Designing a Minibinder for a 3-Keto-Disaccharide Hydrolase Domain

How can a small helical protein satisfy a surface that mixes aromatic rings, aliphatic patches and charges of both signs? Covering nonpolar groups pays, but stripping water from polar ones costs energy. That is the problem at this loop-rich site on a 3-keto-disaccharide hydrolase domain-containing protein. All structures and binding effects here are computed, not measured.

Target sequence: MMKALAAGVALTMSIAAASAQQPRQSVTLTPAQGPPAGGRGGGTNFTQPSPIDFNDHESYVPLFDGVSLKGWDGNPKFWRVEDGAIVGESTPQNPSGNNYLVYRDVDAKDFTLKFEIKIVGDGGSGMQYRSKTGLPWLARIAENVTANVGPVNLNWMMTGPQADFWPSRVYTGQFYSENTPMRILAWRGQVVEGFGATRKRLMGTIGDQQALGTIVKMNDWNQYTVIARGGTFIHIVNGQLMAAMIDDDPSSSNNQSGQFGIEIEATTKVFVRNIWLKKLN

Starting 70-residue binder: MITLEEFIDAVSEMLDEEDAEFFTKLVRPFKDNKEYAGDHAIFQFYMKFGDYGDDSDLDEVIELAKELKK

Computed backbone of the complex, before any changes:
């Protein structure tokens, strides 16, 4: 029965069974304050680390110049630059399907990526990373898609990890394995350890999935940080840890280097800007 | 030949209520292009609702999409 495993089951209403399993009490989302300077003992060798300055780009390189799609490869019917942002747009008159804008100039495995993202409307988006173009799991679909799903072009389809972003749904922040049988590996609010899609274990909770959604800004800019280190993936939105996935399978597609890309899905308008990469390898 | 709503209803019978609601939201916005809506539905069904390695439900959706696209 595919219904229990489908993203749709996971997508709706904190499904009754899943809601019954979630902590009822809201989790404090404010970081603990460190002691004031000069506290107990007179001096301070116990300095709280400074919060990330999202706009500090020391050791980062930009993936977007703010004015052009240089380095970005996708269908110009759906992708443009407008007012300092990459814009992906799907309308009833020009529907995109699942459509991707691929960054061709970098291949990365271990990195920190920072970007700002906004959706106007009720559609979905996400940032692909460690991804490849092509649909090795979906080749059969091409035999049966005859129309101009023209927005959906195999040269621009992406397979691999996604930092998911769908503000009107519970998906924002989750670890999704796009166009693979693995699908959602860590829901918003979870720390998950697995061996690809097998032997998955919920290692801990970050917070209530619905409560964490209050951090996501509707119809406005959100600051998104993705940290990839070996088989560990961390998604942070607006300073809030949303999900962590640990994939112990070294042969997993999640553990290979790959490309970045932006997805649009459904009828929506996505805006992405300030895309900065700190690549370690 | 079937209408988009008949198509949605038929696929929804293959899904639980929550999945059917999501499928409907993914497909209904494209009501003015049955060929696109059909192909989009096949892709979305496989991506979100399909059981990898068991294509019987997907095969039914493909056949329904052929009727829609006529």
């Amino acid at each position: 029965m595919m219904k229990a495993l489908a993203a749709g089951v996971a997508l709706t209403m904190s499904i009754a069974a899943a809601s019954a399993q979630q902590p009822r009490q809201s989790v404090t989302l404010t970081p603990a304050q460190g002691p004031p300077a000069g506290g107990r003992g007179g001096g301070t060798n116990f300095t709280q680390p400074s919060p990330i300055d999202f706009n500090d780009h020391e050791s980062y390189v930009p993936l977007f110049d703010g004015v052009s799609l240089k380095g970005w490869d996708g269908n110009p019917k759906f992708w443009r630059v407008e007012d300092g942002a990459i814009v992906g747009e799907s309308t009833p008159q020009n529907p995109s399907g699942n459509n991707y804008l691929v960054y061709r100039d970098v291949d990365a495995k271990d990195f920190t990526l920072k970007f700002e993202i906004k959706i106007v409307g009720d559609g979905g988006s996400g940032m692909q990373y460690r991804s490849k173009t092509g649909l090795p799991w979906l080749a059969r679909i091409a035999e049966n898609v005859t129309a101009n799903v023209g927005p959906v072009n195999l040269n621009w389809m992406m397979t691999g990890p996604q930092a998911d972003f769908w503000p009107s749904r519970v998906y924002t922040g989750q670890f999704y394995s796009e166009n693979t049988p693995m699908r959602i590996l860590a829901w918003r609010g979870q720390v998950v350890e697995g061996f690809g899609a097998t032997r998955k274990r919920l290692m801990g909770t970050i917070g209530d999935q619905q409560a964490l959604g209050t951090i996501v800004k509707m119809n406005d800019w959100n600051q998104y940080t993705v940290i990839a280190r070996g088989g560990t993936f961390i998604h942070i939105v607006n300073g809030q840890l949303m999900a962590a996935m640990i994939d112990d399978d070294p042969s997993s597609s999640n553990n290979q280097s790959g490309q970045f890309g932006i997805e649009i899905e459904a009828t929506t308008k996505v805006f992405v800007r300030n895309i900065w990469l700190k690549k370690l390898n | 030949m079937i209408t988009l709503e008949e198509f949605i209803d038929a696929v929804s019978e293959m899904l639980d209520e929550e999945d059917a609601e999501f499928f409907t939201k993914l497909v209904r916005p494209f009501k003015d292009n049955k060929e696109y809506a059909g192909d989009h539905a096949i892709f979305q069904f496989y991506m979100k609702f399909g059981d990898y390695g068991d294509d019987s439900d997907l095969d039914e959706v493909i056949e329904l999409a052929k009727e829609l696209k006529k």

Each variant is built on, and compared with, the current lead, initially this starting design. Mutated residues belong to the binder, and the partners they touch belong to the target.

We begin in helix 3 with p.Tyr36Asp, p.Phe43His and p.Lys48Trp. Tyr36 rests against Pro95, Val149 and Pro151, Phe43 against Asn98, Leu138, Ile141 and Met157, and Lys48 pairs with Glu265. This variant is predicted to bind worse. No reliable pose emerges, but making two packed aromatic residues more polar is a plausible cost.

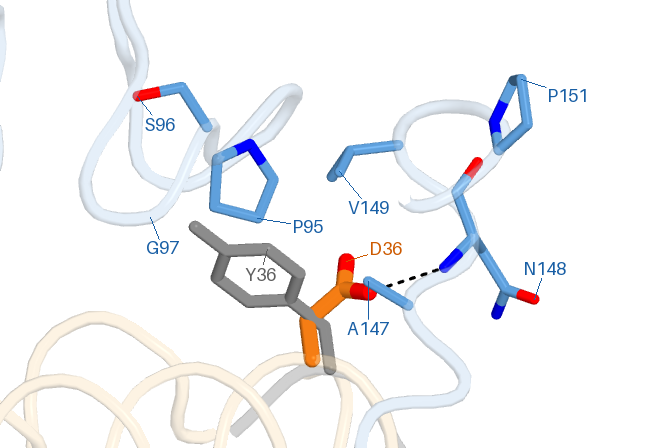
Position 36 in p.Tyr36Asp, with the old side chain gray, the new one orange, and target residues including Pro95 and Val149 blue. These views use one predicted model apiece and draw its polar contacts as dashes; the text goes by what most predictions agree on, which may be fewer bonds.

In helix 4, p.Asp55Trp replaces an aspartate that forms a salt bridge with Arg140. This form is expected to grip the target less tightly. Its placement is uncertain, though losing the charge pair may explain the decline.

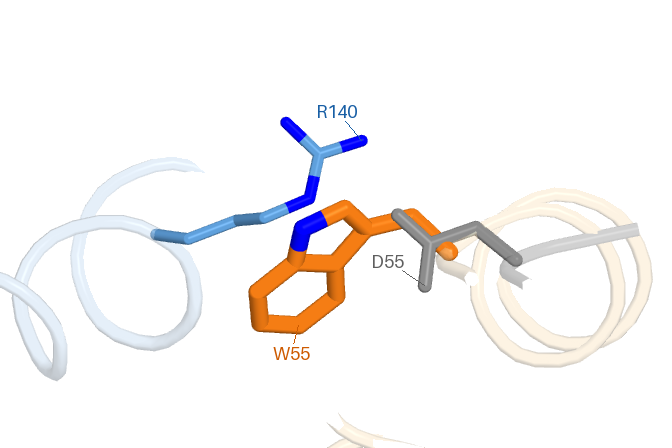
Mutation p.Asp55Trp beside target Arg140.

Next come p.Met47Glu, p.Gly50Val and p.Asp51Trp. Met47, in helix 3, touches Leu138 and Asn179. Both it and loop residue Gly50 make backbone hydrogen bonds to Arg183, while Asp51 has no regular partner. In this model, the trio appears to weaken binding. Without a dependable pose, we cannot single out a cause.

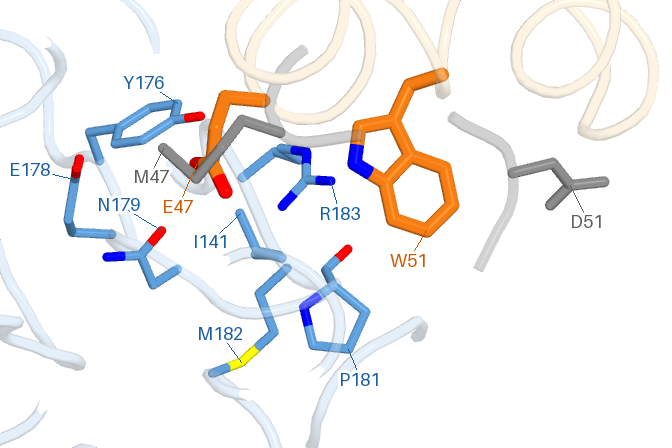
Mutations p.Met47Glu and p.Asp51Trp with target Glu178, Asn179 and Arg183.

On its own, p.Met47Lys replaces that same methionine beside Leu138 and Asn179. Predicted affinity rises, and this variant becomes the current lead. Lys47 lies against Tyr176 and forms salt bridges with Glu178, Glu263 and Glu265. Its long, flexible chain probably helps by delivering a positive charge to an acidic cluster that methionine cannot balance.

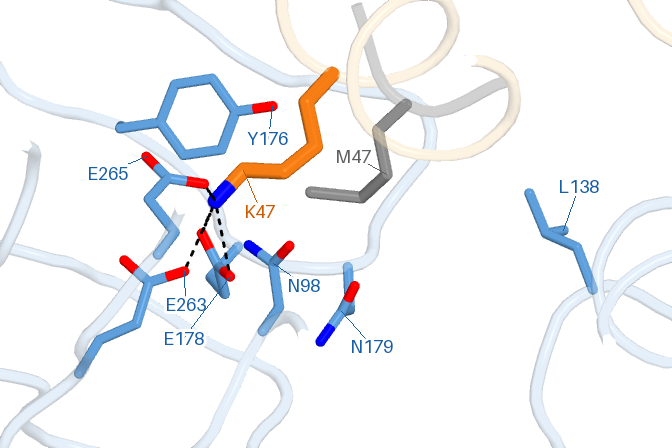
Mutation p.Met47Lys among target Tyr176, Glu178, Glu263 and Glu265.

Now consider p.Glu21Asp, p.Phe43Ala and p.Lys48His. In the current lead, Glu21 in helix 2 makes no lasting contact, Phe43 touches Asn98, Trp137 and Ile141, and Lys48 meets Trp166, Tyr171 and Glu265. This variant is predicted to bind far better and becomes the current lead, retaining Lys47. The binder shifts, with Ala43 against Trp137. His48 gives up the Glu265 salt bridge, keeps both aromatic neighbours and hydrogen-bonds to Tyr171. Binder Pro29 and Phe30 now reach target Thr267. Less bulk at 43 and a polar ring at 48 may improve the fit, but no mutation can be credited alone.

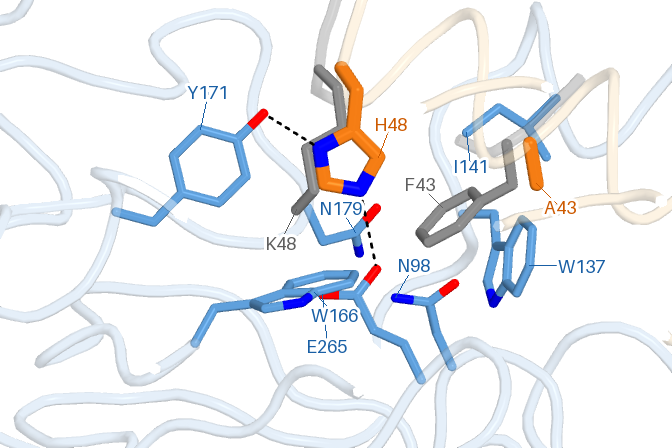
Mutations p.Phe43Ala and p.Lys48His with target Trp137, Trp166 and Tyr171.

Another variant combines p.Leu26Phe, p.Glu35Ser and p.Tyr46Phe. Leu26 in helix 2 touches Trp166. In helix 3, Glu35 grazes Thr146, and Tyr46 nestles against Leu138, Ile141 and Arg183. The modelled grip is far looser. No clear pose results, so crowding at 26 and loss of the tyrosine hydroxyl remain only possibilities.

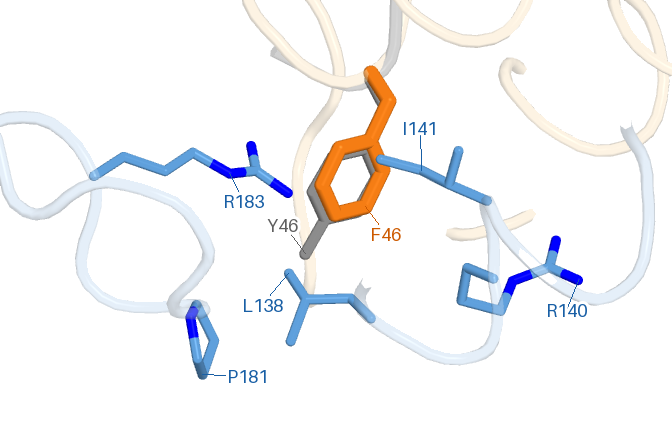
Mutation p.Tyr46Phe, overlaid on the current lead's pose, near target Leu138, Ile141 and Arg183.

Take p.Phe7Leu, p.Ala43Val and p.His48Leu. Phe7 in helix 1 has no stable partner, Ala43 touches Trp137, and His48 engages Trp166 and Tyr171. In this model, they leave the binder much worse at binding. The pose moves, Val43 and Leu48 only brush the target, and the contacts with target Thr267 vanish. Leucine cannot reproduce histidine's hydrogen bond, which may contribute.

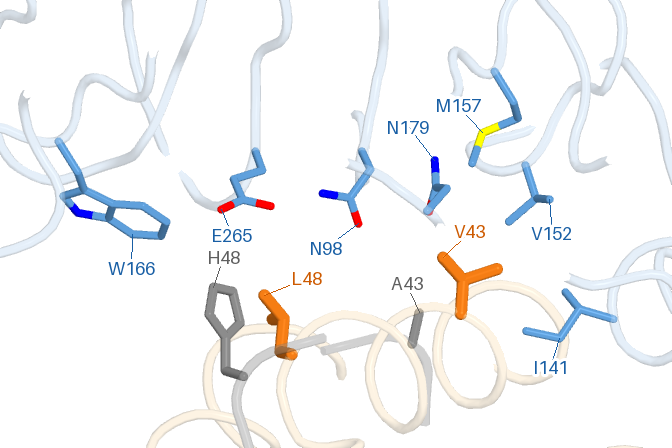
Mutations p.His48Leu and p.Ala43Val with target Asn98, Ile141, Trp166 and Glu265.

Alone, p.Ala43Val enlarges the side chain facing Trp137. Predicted affinity stays about level with the current lead, which keeps alanine. Val43 touches Trp137 and adds Val149, perhaps offsetting the lost contacts with target Thr267. Valine alone therefore does not explain the preceding decline.

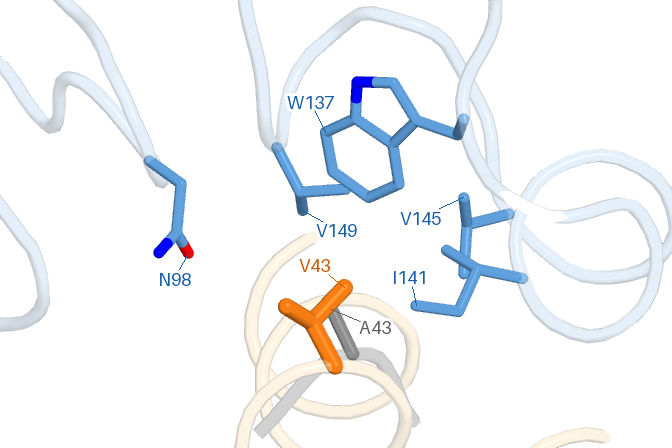
Mutation p.Ala43Val near target Trp137 and Val149.

The next set is p.Phe22Ile, p.Tyr36Arg and p.Asp39Ser. Phe22 in helix 2 lies against Trp166, Arg169 and Tyr171. Tyr36 touches Pro95 and Val149 and hydrogen-bonds to the Gly97 backbone, while Asp39 hydrogen-bonds to Thr146. The prediction is far worse binding. The complex cannot be placed reliably, but losing aromatic packing and hydrogen bonds together is a likely burden.

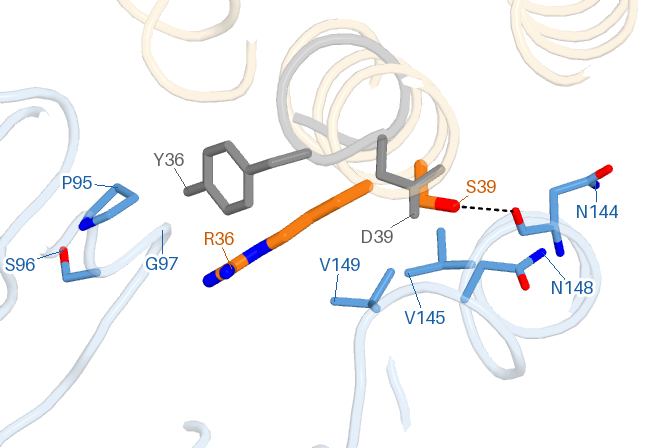
Mutations p.Asp39Ser and p.Tyr36Arg with target Pro95, Gly97, Val145 and Val149.

With p.Tyr46Asp, p.His48Lys and p.Tyr52Ile, we change the rings that meet Leu138 and Ile141, Trp166 and Tyr171, and Pro181, respectively. This form is expected to hold far less tightly. Its geometry is unresolved, although a carboxylate at 46 would probably suit those nonpolar neighbours poorly.

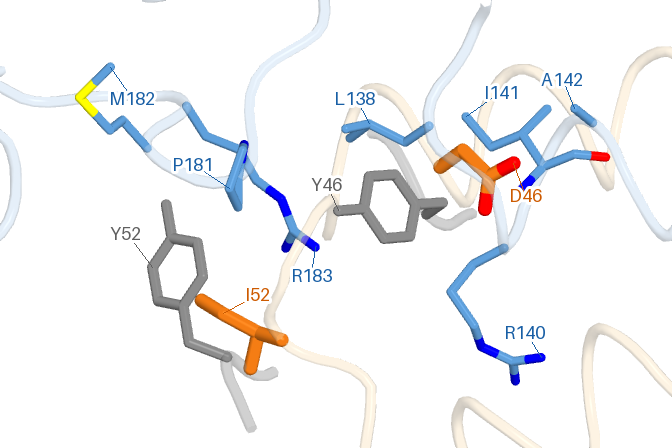
Mutations p.Tyr46Asp and p.Tyr52Ile, overlaid on the current lead's pose, near target Leu138, Ile141 and Pro181.

In the loop after helix 2, p.Pro29Ala replaces a proline resting on Thr267. In this model, binding appears much weaker. No trustworthy pose is available. Proline restricts backbone rotation, so alanine may loosen the loop as well as offer less surface.

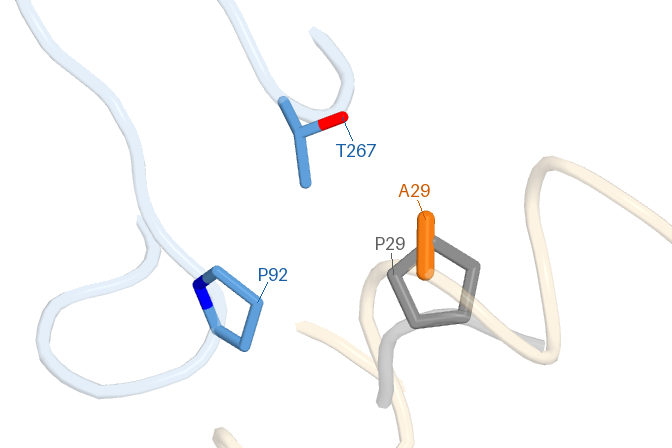
Mutation p.Pro29Ala, overlaid on the current lead's pose, beside target Pro92 and Thr267.

Together, p.Phe22Ile, p.Tyr36Ser and p.His48Val replace the two rings facing Trp166 and Tyr171 and the tyrosine facing Pro95 and Val149. Computed affinity sinks far below the current lead's. In a shifted pose, Ile22 and Val48 find no consistent partners, Ser36 touches only Pro151, and binder Leu26 leaves Trp166. The smaller side chains probably cannot cover these surfaces as the rings do.

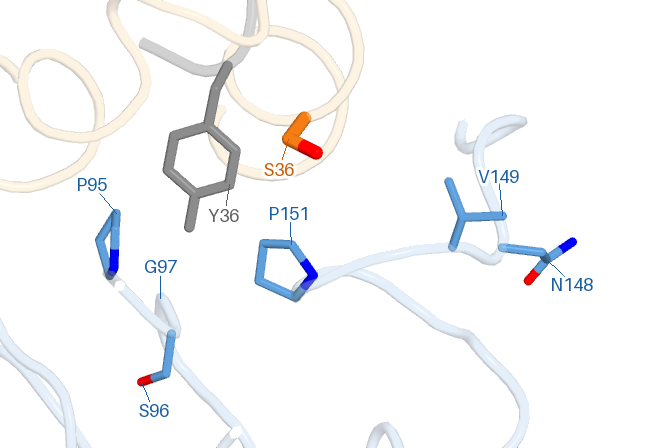
Mutation p.Tyr36Ser with target Pro95, Val149 and Pro151.

In helix 4, p.Ile62Thr alters a side chain leaning on Asn144. This variant is predicted to bind far worse. Thr62 loses that contact, the binder moves, and its Asp39 no longer hydrogen-bonds to target Thr146. Isoleucine's larger nonpolar surface may brace this whole edge of the interface.

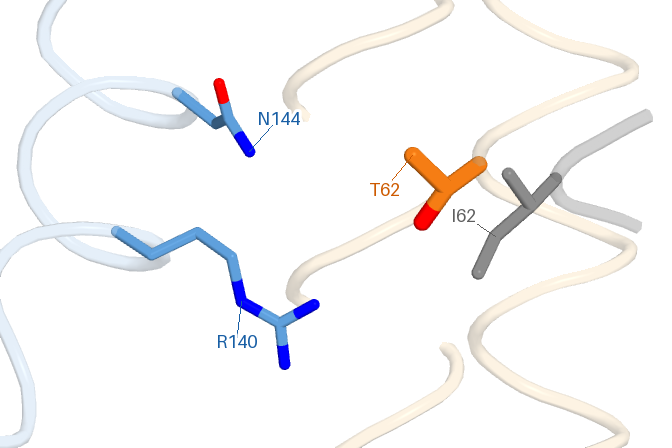
Mutation p.Ile62Thr near target Arg140 and Asn144.

Now take p.Phe7Ala, p.Phe22Asp and p.Gln44Arg. Phe7 lacks a regular partner, Phe22 meets Trp166, Arg169 and Tyr171, and Gln44 in helix 3 hydrogen-bonds to Asn98 and Glu265. The modelled grip is much weaker. With no settled pose, lost aromatic packing, a poorly fitting arginine and a less stable binder fold are all candidates.

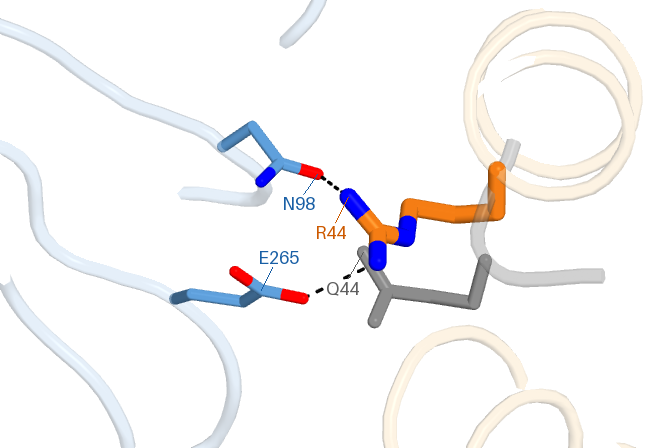
Mutation p.Gln44Arg beside target Asn98 and Glu265.

Mutation p.Gly53Val changes a loop residue with no persistent target contact. Predicted affinity stays roughly level, and the current lead is retained. Val53 also finds no partner. Binder Asp51 gains a salt bridge to Arg183 while other contacts lapse, including that of binder Ile42 with Asn144, so the effects may cancel.

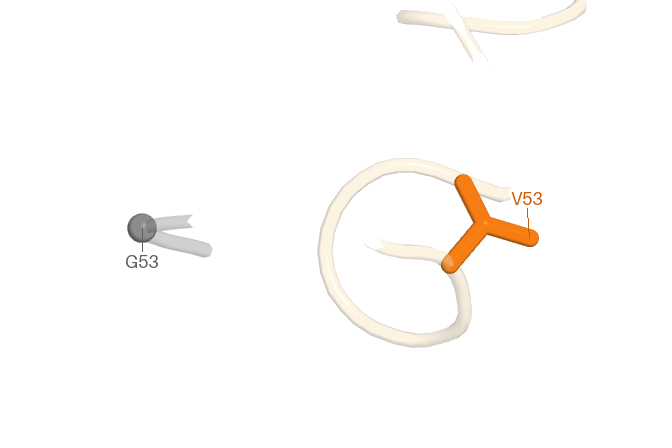
Mutation p.Gly53Val, with the current lead overlaid on the variant's pose and no target residue near enough to draw.

With p.Asp55Asn, the carboxylate paired with Arg140 becomes a neutral amide of similar size. Computed affinity falls far below the current lead's. Asn55 still touches Arg140, but the salt bridge is gone. As with tryptophan here, the missing negative charge is the likely cause.

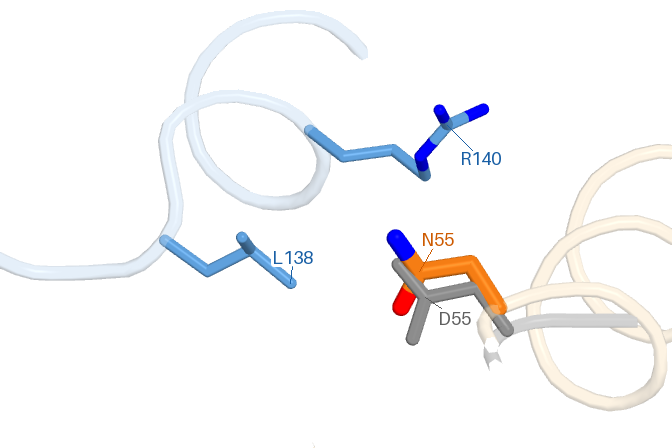
Mutation p.Asp55Asn near target Leu138 and Arg140, with the current lead overlaid on the variant's pose.

Mutation p.Gln44Lys replaces the amide that hydrogen-bonds to Asn98 and Glu265. This variant is predicted to bind far worse. Lys44 keeps a bond to Asn98 and forms a salt bridge with Glu265, but binder His48 loses Tyr171 and binder Asp39 loses a hydrogen bond to Thr146. The new charge pair apparently fails to repay the disruption elsewhere.

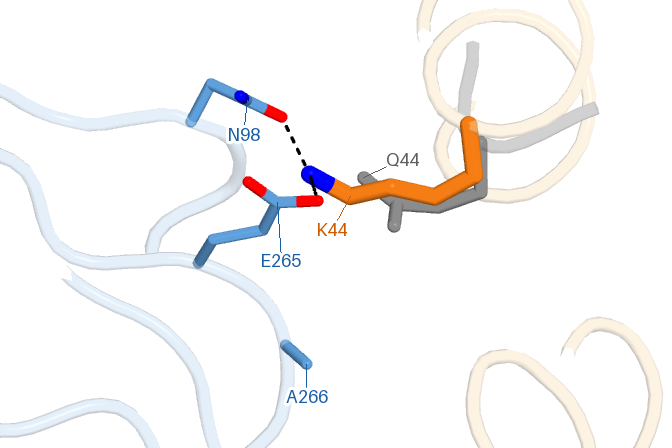
Mutation p.Gln44Lys with target Asn98, Glu265 and Ala266.

The best design overall carries p.Glu21Asp, p.Phe43Ala, p.Met47Lys and p.Lys48His. It is predicted to bind far better than the start, with a confidently modelled interface.

Final sequence: MITLEEFIDAVSEMLDEEDADFFTKLVRPFKDNKEYAGDHAIAQFYKHFGDYGDDSDLDEVIELAKELKK

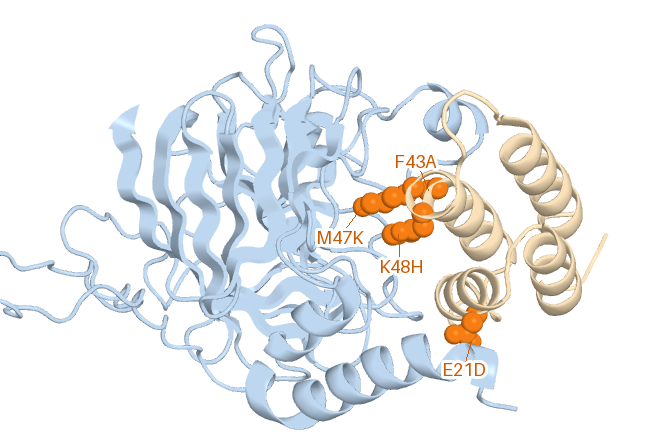
The final complex, with the target pale blue, the binder pale orange, and side chains that differ from the start as orange spheres.

What does this target want? The predictions favor an interface centred on binder helix 3, with lysine at 47 for the target's Glu178, Glu263 and Glu265, and neutral glutamine at 44. Single mutations also support a negative charge at 55 facing target Arg140, nonpolar isoleucine at 62 and proline at 29. At 43, alanine and valine serve about equally.

Evidence from combined mutations is less direct, but it favors binder Phe22 and His48 against target Trp166 and Tyr171, binder Tyr36 and Tyr46 on nonpolar patches, and binder Asp39 bonded to target Thr146. The predictions argue against stripping away those rings, neutralizing position 55, making 62 smaller and polar, or adding positive charge at 44 merely because a target glutamate lies nearby.